# Substitutions in a minibinder against a stress-response A/B barrel protein

The target is a stress-response A/B barrel domain-containing protein from Hyphomicrobiales, possibly just one domain of it.

Target sequence: MQHMAVFNLRYAPESSEEASFIKTIEYLGTLQGVKNYKVWRQTGAQADFAFAISMEFETVADFRSYMLNEDHLNFAYDKWYPHIRNSMDINLEEMTDKEVGRP

Starting binder sequence: GERLTMSMPPLAVEVDGEQLVAIVTFDYDEDDLSDITAIADVTDEDGNVTTLDLTNDPNLVADYDDDDDDDLQVFLVLLEAADGSEPTIRALLQ

Predicted starting complex, target first:
């Protein structure tokens, strides 16, 4: 399954605070069960969120373990939320080939 | 003002001996915090998701520090057990 968060920061674009935050959230990619961790910059002029992170988990159980992991929760409270102006979590399950009509 | 969305960090909630994970998302006007909507996605141990509208739930408590100039908002969420026992979890966000 895919977990994404789209977000805006409390800092001006191209600020040192922005750069520092983007570097700091690399930590999330080191957490147990996290696969294919990526940080994204929005390129659409009309989009509501300037940044995104994405990560993958092999199972729902791995995702639940990540969500409840003390290191993840401490990071979220200490290093993520104080810098976020607004955000949205997006959790996705890949549709099967049968569901989308692939041979 | 601008409408903002904020997804909170996950909360562990225990109901009838089952541990659930709740992600509460607030939608609000940055200039009028009395008009808040709150939606929770609650995931059970099998991965089933139930979506709850908590906006008018009397067990929902949203509290924040209005005298802080740094724009940080703190929401407290109390989820009370269905049998009326003490709330099993509170969310504090600073």
């Amino acid at each position: 399954m895919q977990h994404m968060a789209v977000f805006n920061l409390r800092y001006a674009p191209e600020s040192s605070e922005e750069a520092s935050f983007i570097k700091t959230i690399e930590y999330l990619g080191t957490l147990q069960g996290v696969k294919n961790y990526k940080v994204w910059r929005q390129t659409g002029a009309q989009a509501d969120f300037a940044f995104a992170i994405s990560m993958e988990f092999e199972t729902v159980a791995d995702f639940r373990s990540y969500m409840l992991n003390e290191d993840h929760l401490n990071f979220a409270y200490d290093k993520w939320y104080p810098h976020i102006r607004n955000s949205m979590d997006i959790n996705l399950e890949e549709m099967t080939d049968k569901e989308v009509g692939r041979p | 003002g601008e409408r903002l969305t904020m997804s909170m960090p996950p909360l562990a909630v225990e109901v009838d001996g089952e541990q659930l994970v709740a992600i509460v998302t607030f939608d609000y006007d940055e200039d009028d915090l009395s008009d808040i909507t709150a939606i929770a996605d609650v995931t059970d141990e099998d991965g089933n998701v139930t979506t709850l509208d908590l906006t008018n739930d009397p067990n929902l408590v949203a509290d924040y520090d209005d005298d802080d100039d740094d724009d940080l908002q703190v929401f407290l969420v109390l989820l009370e057990a269905a049998d009326g026992s003490e709330p099993t979890i509170r969310a504090l966000l600073q």

All structures and binding effects here are computed predictions, and none was measured in an experiment.

## The binder's helix

Step 1. What does p.Leu93Tyr do in the binder's helix?

Result: The predicted effect is neutral, and the starting design remains the running best. Binder Leu93 rests against target Tyr81. Tyrosine could in principle offer ring-to-ring contact, but the variant cannot be placed reliably on the target, so no such gain can be established.

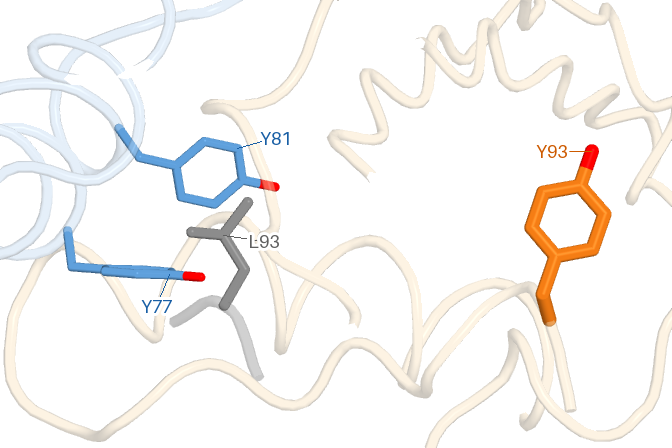
The p.Leu93Tyr variant is laid onto the earlier pose near target Tyr77 and Tyr81, with the old side chain gray, the new one orange and target residues blue. In every panel, a dashed line is a polar contact in that particular model; the text goes by what most predictions agree on, which may be fewer bonds.

Step 2. How does p.Glu80Arg, a charge reversal in the same helix, fare?

Result: The calculation shows no real preference, and the running best stays. Binder Glu80 has no lasting partner on the target, which may explain the indifference. The position of the arginine variant is uncertain.

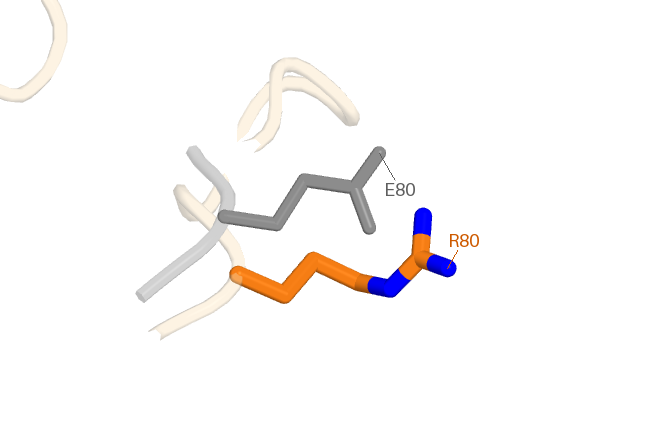
The site of p.Glu80Arg is shown, with no target residue near enough to draw.

## The first strand, its loop and the third strand

Step 3. What follows from p.Met8Asn/p.Pro9Trp in the loop after the binder's first strand?

Result: The pair is disfavored by the calculation and dropped. Binder Met8 lies against target Tyr81, and binder Pro9 against target Ala76 and Tyr77. The variant has no dependable pose. Losing methionine's nonpolar surface or trading a compact, rigid proline for a bulky ring could each be responsible.

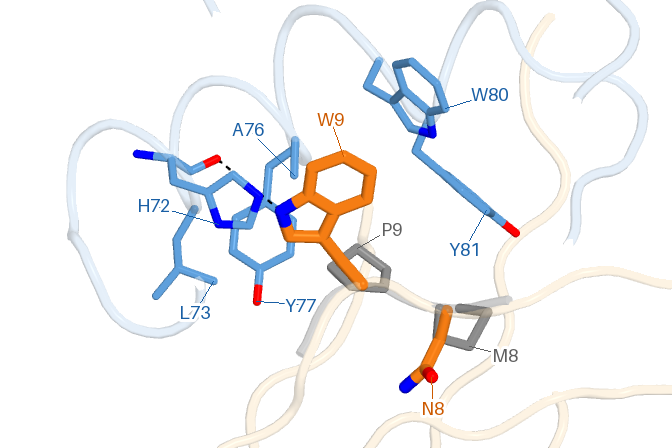
A close-up shows p.Met8Asn/p.Pro9Trp with target His72, Leu73, Ala76, Tyr77, Trp80 and Tyr81.

Step 4. What happens with p.Leu20Ser in the third strand?

Result: The predicted effect is negative, so leucine stays. Binder Leu20 only grazes target Arg64, and the variant's placement is unresolved, so contacts explain little. Leucine may support the binder's own fold in a way that small, polar serine cannot.

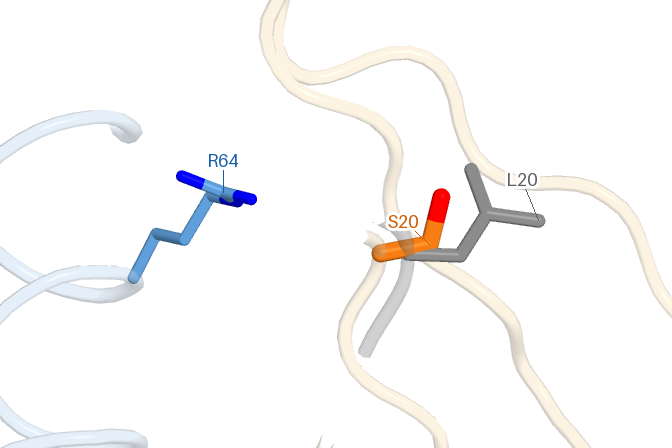
The substitution p.Leu20Ser appears beside target Arg64.

Step 5. How does p.Ser7Tyr/p.Leu72Tyr, in the first strand and the helix, compare?

Result: The modelled interface deteriorates, and neither tyrosine is kept. Binder Ser7 pairs backbone to backbone with target Ser87, touches Met88 and Asp89, and hydrogen-bonds to the Asp89 backbone. Binder Leu72 merely brushes target Arg10 and Pro82. A large ring could crowd the paired strands, but the variant's pose is uncertain and either substitution may contribute.

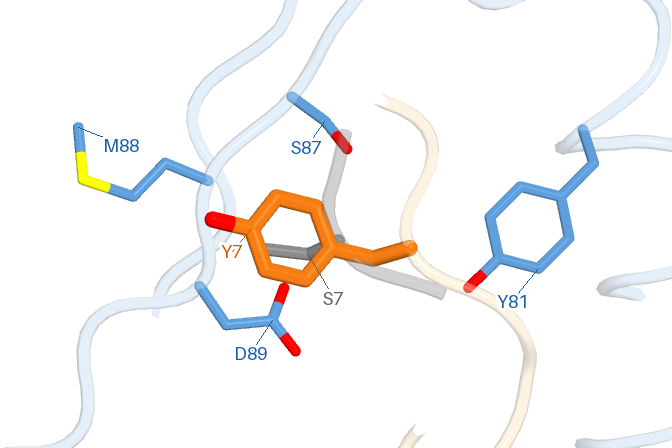
This view shows p.Ser7Tyr with target Tyr81, Ser87, Met88 and Asp89.

Step 6. What is the effect of p.Pro10Asp/p.Leu72Ile, in the loop and the helix?

Result: The calculation disfavors the pair, which is set aside. Binder Pro10 nestles against target Met67, His72 and Leu73, a largely nonpolar patch where burying aspartate's charge would probably be costly. No trustworthy pose emerges to confirm this, and the share of binder Ile72 is unknown.

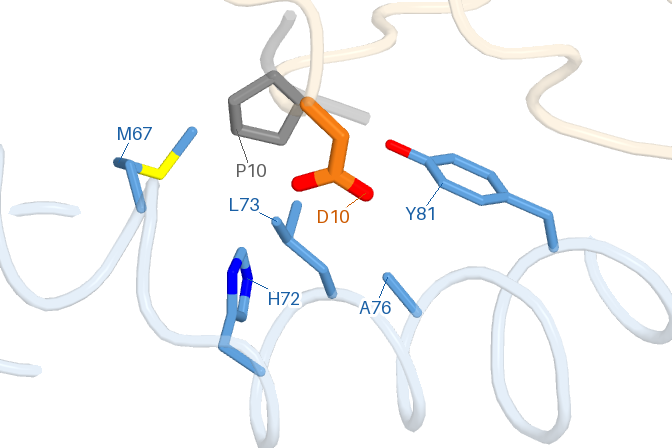
The substitution p.Pro10Asp is drawn with target Met67, His72, Leu73, Ala76 and Tyr81.

Step 7. What does p.Val21His do in the third strand?

Result: Its predicted effect is negative, and valine remains. Binder Val21 meets target Met67 and Leu68, both hydrophobic. The histidine variant cannot be positioned with confidence; its polar ring presumably suits that surface less well.

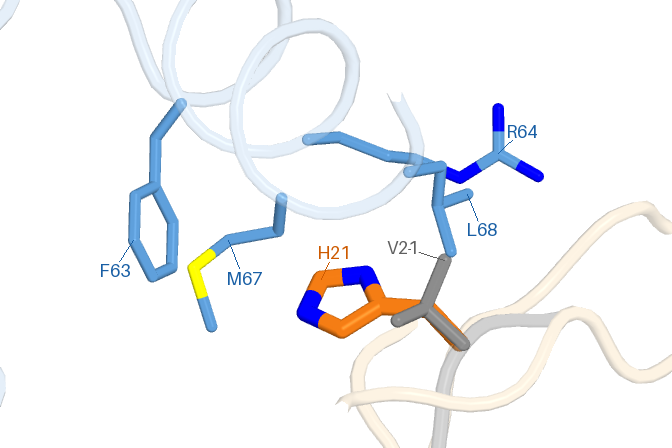
Target Phe63, Arg64, Met67 and Leu68 are shown around p.Val21His.

Step 8. How does p.Ser7Met fare in the first strand?

Result: Methionine is disfavored by the calculation and discarded. It lacks the hydroxyl with which binder Ser7 can bond to the target's Asp89 backbone, and it needs more room. The pose is again uncertain, but together with step 5 this suggests a preference for a small polar side chain.

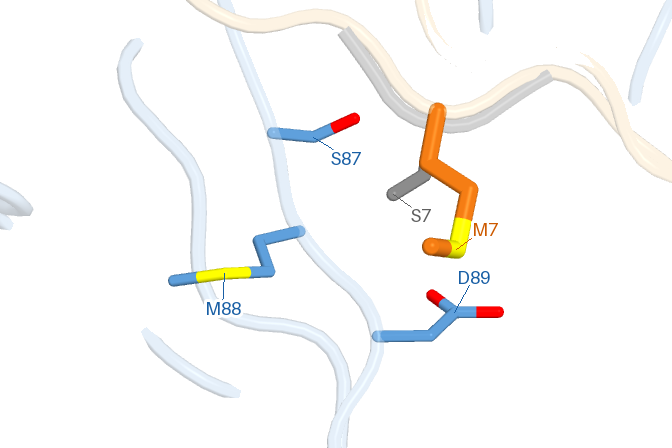
A close-up shows p.Ser7Met beside target Ser87, Met88 and Asp89.

Step 9. What about p.Met6Val, one position earlier?

Result: The modelled interface deteriorates, leaving the starting design as the running best. Binder Met6 reaches target Tyr81, Ile84 and Asn86. Valine is also hydrophobic but is probably too short to span them, although the variant yields no reliable pose to check.

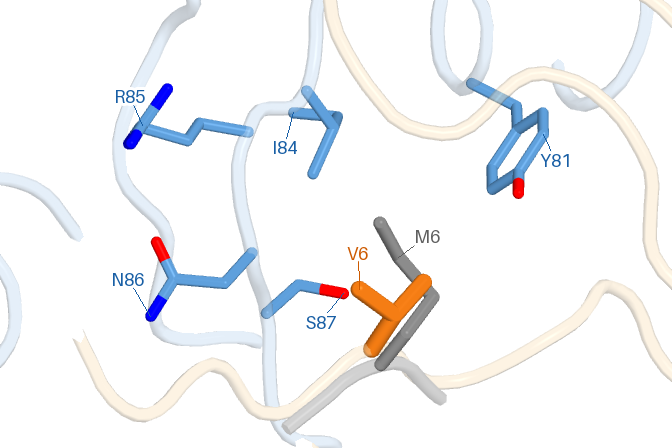
The substitution p.Met6Val is shown with target Tyr81, Ile84, Arg85, Asn86 and Ser87.

## The helix and the paired strands

Step 10. What follows from p.Leu76Gln in the binder's helix?

Result: The predicted effect is strongly positive, and this variant becomes the running best. Neither leucine nor glutamine here keeps in touch with the target, so the effect appears indirect.

Binder Asp71 now meets target Arg10, while target Tyr81 gains contact with binder Phe75 and a hydrogen bond to the backbone of binder Ser7. Binder Met8 and Leu93 leave Tyr81, and binder Pro9 leaves target Ala76. The polar glutamine may let the helix settle differently, but the contacts do not show how.

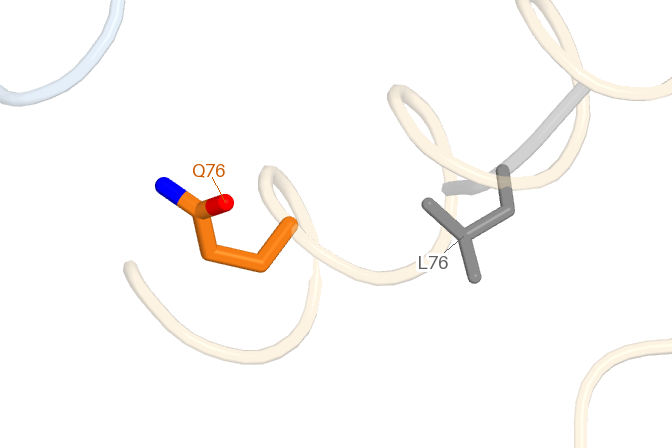
For p.Leu76Gln, the old binder is laid onto the new pose, with no target residue close enough to draw.

Step 11. How does p.Leu4Ile/p.Glu45Phe, in the first strand and a separate loop, compare?

Result: The modelled interface deteriorates sharply, and both substitutions are dropped. Binder Leu4 lies along target Arg85 and Asn86, and binder Glu45 against target Arg64. Isoleucine branches closer to the backbone, while phenylalanine removes a negative charge beside an arginine. Either could matter, and the variant has no credible pose to tell them apart.

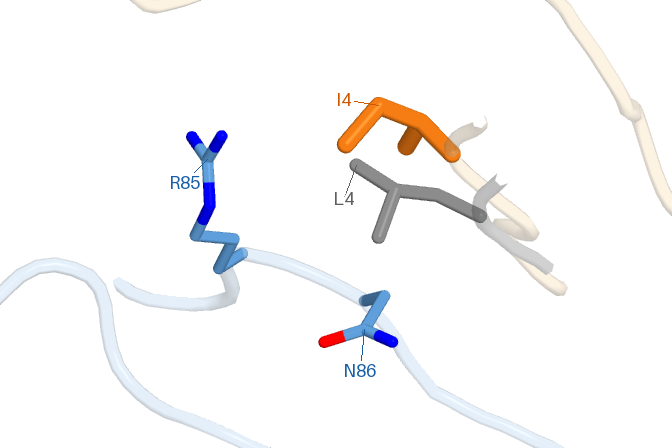
This view shows p.Leu4Ile next to target Arg85 and Asn86.

Step 12. What does p.Thr5Ile do in the first strand?

Result: Isoleucine is favored by the calculation and joins Gln76 in the running best. Like threonine, binder Ile5 pairs with the backbone of target Ser87 and leans on Met88. It keeps the branched shape that suits a strand while replacing a hydroxyl with hydrocarbon, probably a better match for methionine. Elsewhere, binder Val21 trades target Met67 for Arg64, binder Ile23 meets Met67, and binder Thr43 settles against Arg64.

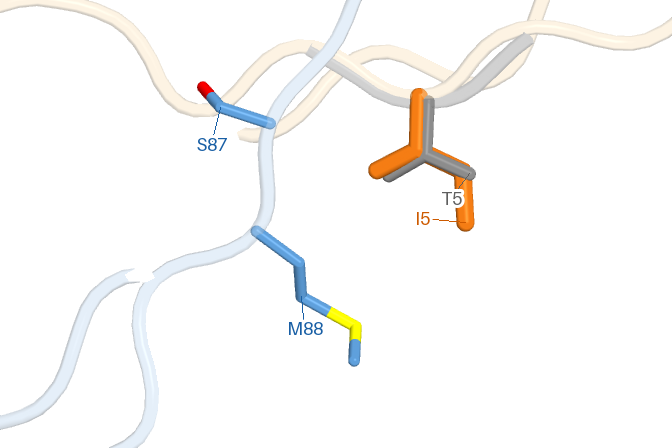
The substitution p.Thr5Ile is drawn with target Ser87 and Met88.

## Facing the target's helices

Step 13. What happens with p.Pro10Ile/p.Phe75Val, in the loop and the helix?

Result: The predicted effect is strongly negative, and the running best stands. Binder Pro10 sits against target Met67, His72 and Leu73, whereas isoleucine only skims Tyr77. Binder Val75 loses the contact that phenylalanine makes with target Tyr81.

Binder Pro9 moves onto target Met67 and His72, and binder Met8 returns to Tyr81, but contacts with target Leu68, Arg64 and Arg10 are lost. Both rings may help seat the binder, though their roles are not separated.

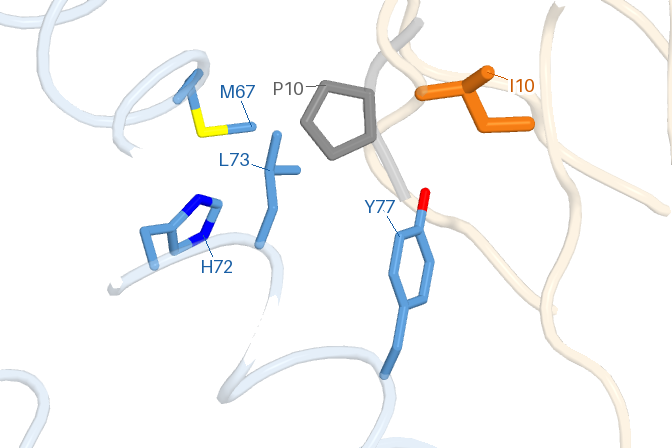
A close-up shows p.Pro10Ile with target Met67, His72, Leu73 and Tyr77.

Step 14. How does p.Ile23Thr/p.Leu79Tyr, in the third strand and the helix, fare?

Result: The calculation disfavors this pair, so it is not kept. Binder Thr23 hardly reaches target Met67, which isoleucine contacts, and binder Tyr79 gives up leucine's contact with target Tyr77. Binder Ser7 also shifts a backbone hydrogen bond from target Tyr81 to Ser87. Reduced nonpolar contact at either substituted site is a plausible cause.

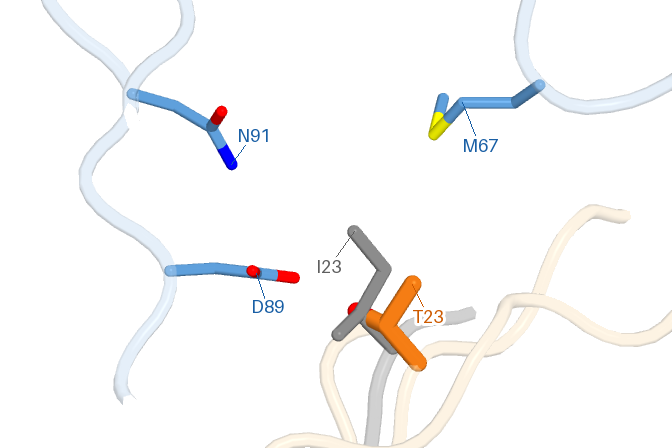
The substitution p.Ile23Thr appears with target Met67, Asp89 and Asn91.

Step 15. What is the effect of p.Val21Leu/p.Leu92Ala, also in the third strand and the helix?

Result: The modelled interface improves, and both substitutions enter the running best. Binder Val21 touches target Arg64 and Leu68; the longer leucine also reaches Phe63 and Met67. Binder Pro10 gains target Leu68, while binder Thr43 and Glu45 no longer lean on Arg64.

Fuller hydrophobic coverage is a likely explanation and fits the histidine result in step 7. Binder position 92 stays clear of the target before and after, but an indirect contribution from alanine cannot be excluded.

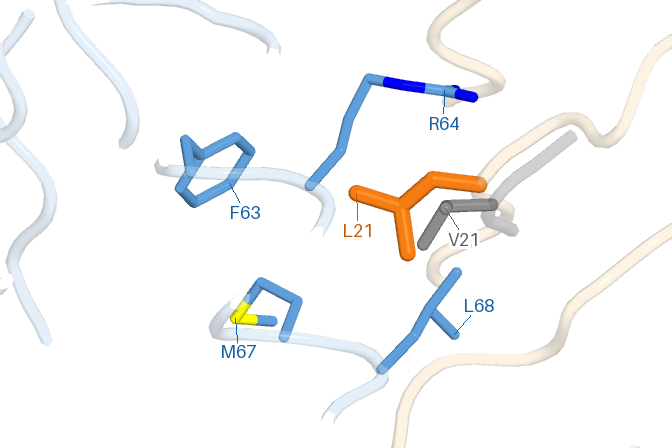
Target Phe63, Arg64, Met67 and Leu68 are drawn around p.Val21Leu.

## Along the target's strand

Step 16. What follows from p.Ser7Thr/p.Asp41Glu, in the first and fourth strands?

Result: The pair is heavily disfavored by the calculation and dropped. Binder Thr7 retains the bonds to target Ser87 and Asp89 and adds one to the Ser87 backbone, but loses serine's links to Tyr81 and Met88. Binder Pro10 and Ala12 leave target Leu68 as binder Gln19 meets it, and binder Leu21 leaves target Phe63. Binder position 41 has no persistent target partner in either form, so its role is unclear.

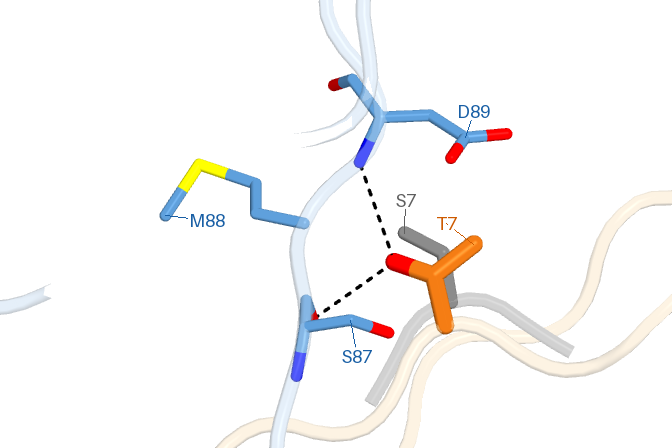
This view shows p.Ser7Thr beside target Ser87, Met88 and Asp89.

Step 17. How does p.Ser7Thr/p.Gln73Glu, in the first strand and the helix, compare?

Result: The predicted effect is neutral, and the running best is unchanged. Here binder Thr7 preserves all of serine's contacts, binder position 73 remains off the target, and binder Thr43 regains contact with target Arg64. Threonine can therefore be accommodated, which suggests that the loss in step 16 involves binder Glu41 or that particular combination. Neither step tests threonine alone.

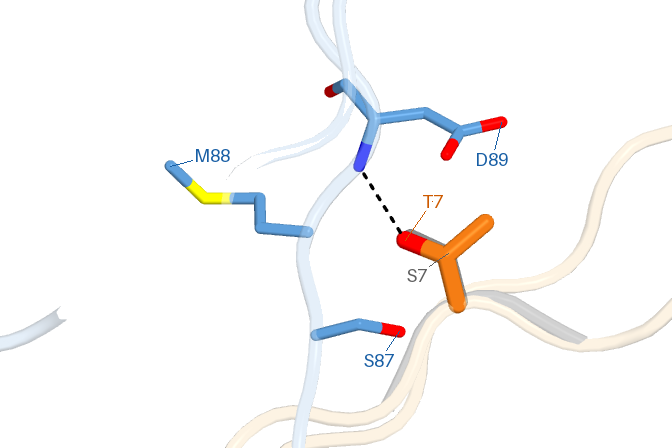
The p.Ser7Thr substitution of this pair is shown with target Ser87, Met88 and Asp89.

## What this target wants from a binder

The overall best design carries p.Thr5Ile/p.Val21Leu/p.Leu76Gln/p.Leu92Ala. The calculation favors it strongly over the start and models its interface with confidence.

Its sequence: GERLIMSMPPLAVEVDGEQLLAIVTFDYDEDDLSDITAIADVTDEDGNVTTLDLTNDPNLVADYDDDDDDDLQVFQVLLEAADGSEPTIRAALQ

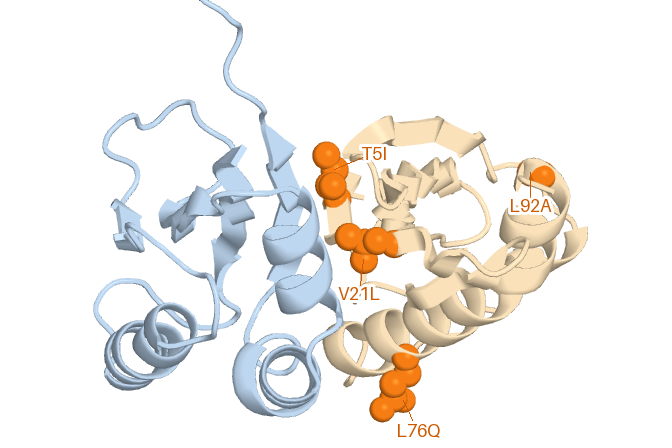
The whole complex is shown with the target pale blue, the binder pale orange and side chains that differ from the start as orange spheres.

The predictions favor a binder strand paired with the target's backbone at Ser87. Along it, they favor isoleucine at binder position 5 against target Met88, a long nonpolar side chain at 6 reaching target Tyr81 and Ile84, and a small hydroxyl-bearing one at 7 near target Asp89. Binder Glu2 and Glu30 form modelled salt bridges with target Arg85, though neither is varied.

On the target's helices, the favored design covers the patch around Met67 and Leu68 with binder Pro10, Leu21 and Ile23, while the backbones of binder Gln19, Thr43 and Asp44 hold target Arg64. Binder Phe75 and Leu79 meet target Tyr81 and Tyr77, respectively. Glutamine is preferred to leucine at binder position 76, despite making no direct contact.

The predictions argue against bulk at binder position 7, a short side chain at 6, serine at 20 and a polar ring at 21. With less certainty, since these were changed in pairs, they also discourage replacing binder Pro9, Pro10 or Phe75, or placing a polar side chain at binder position 23 against target Met67.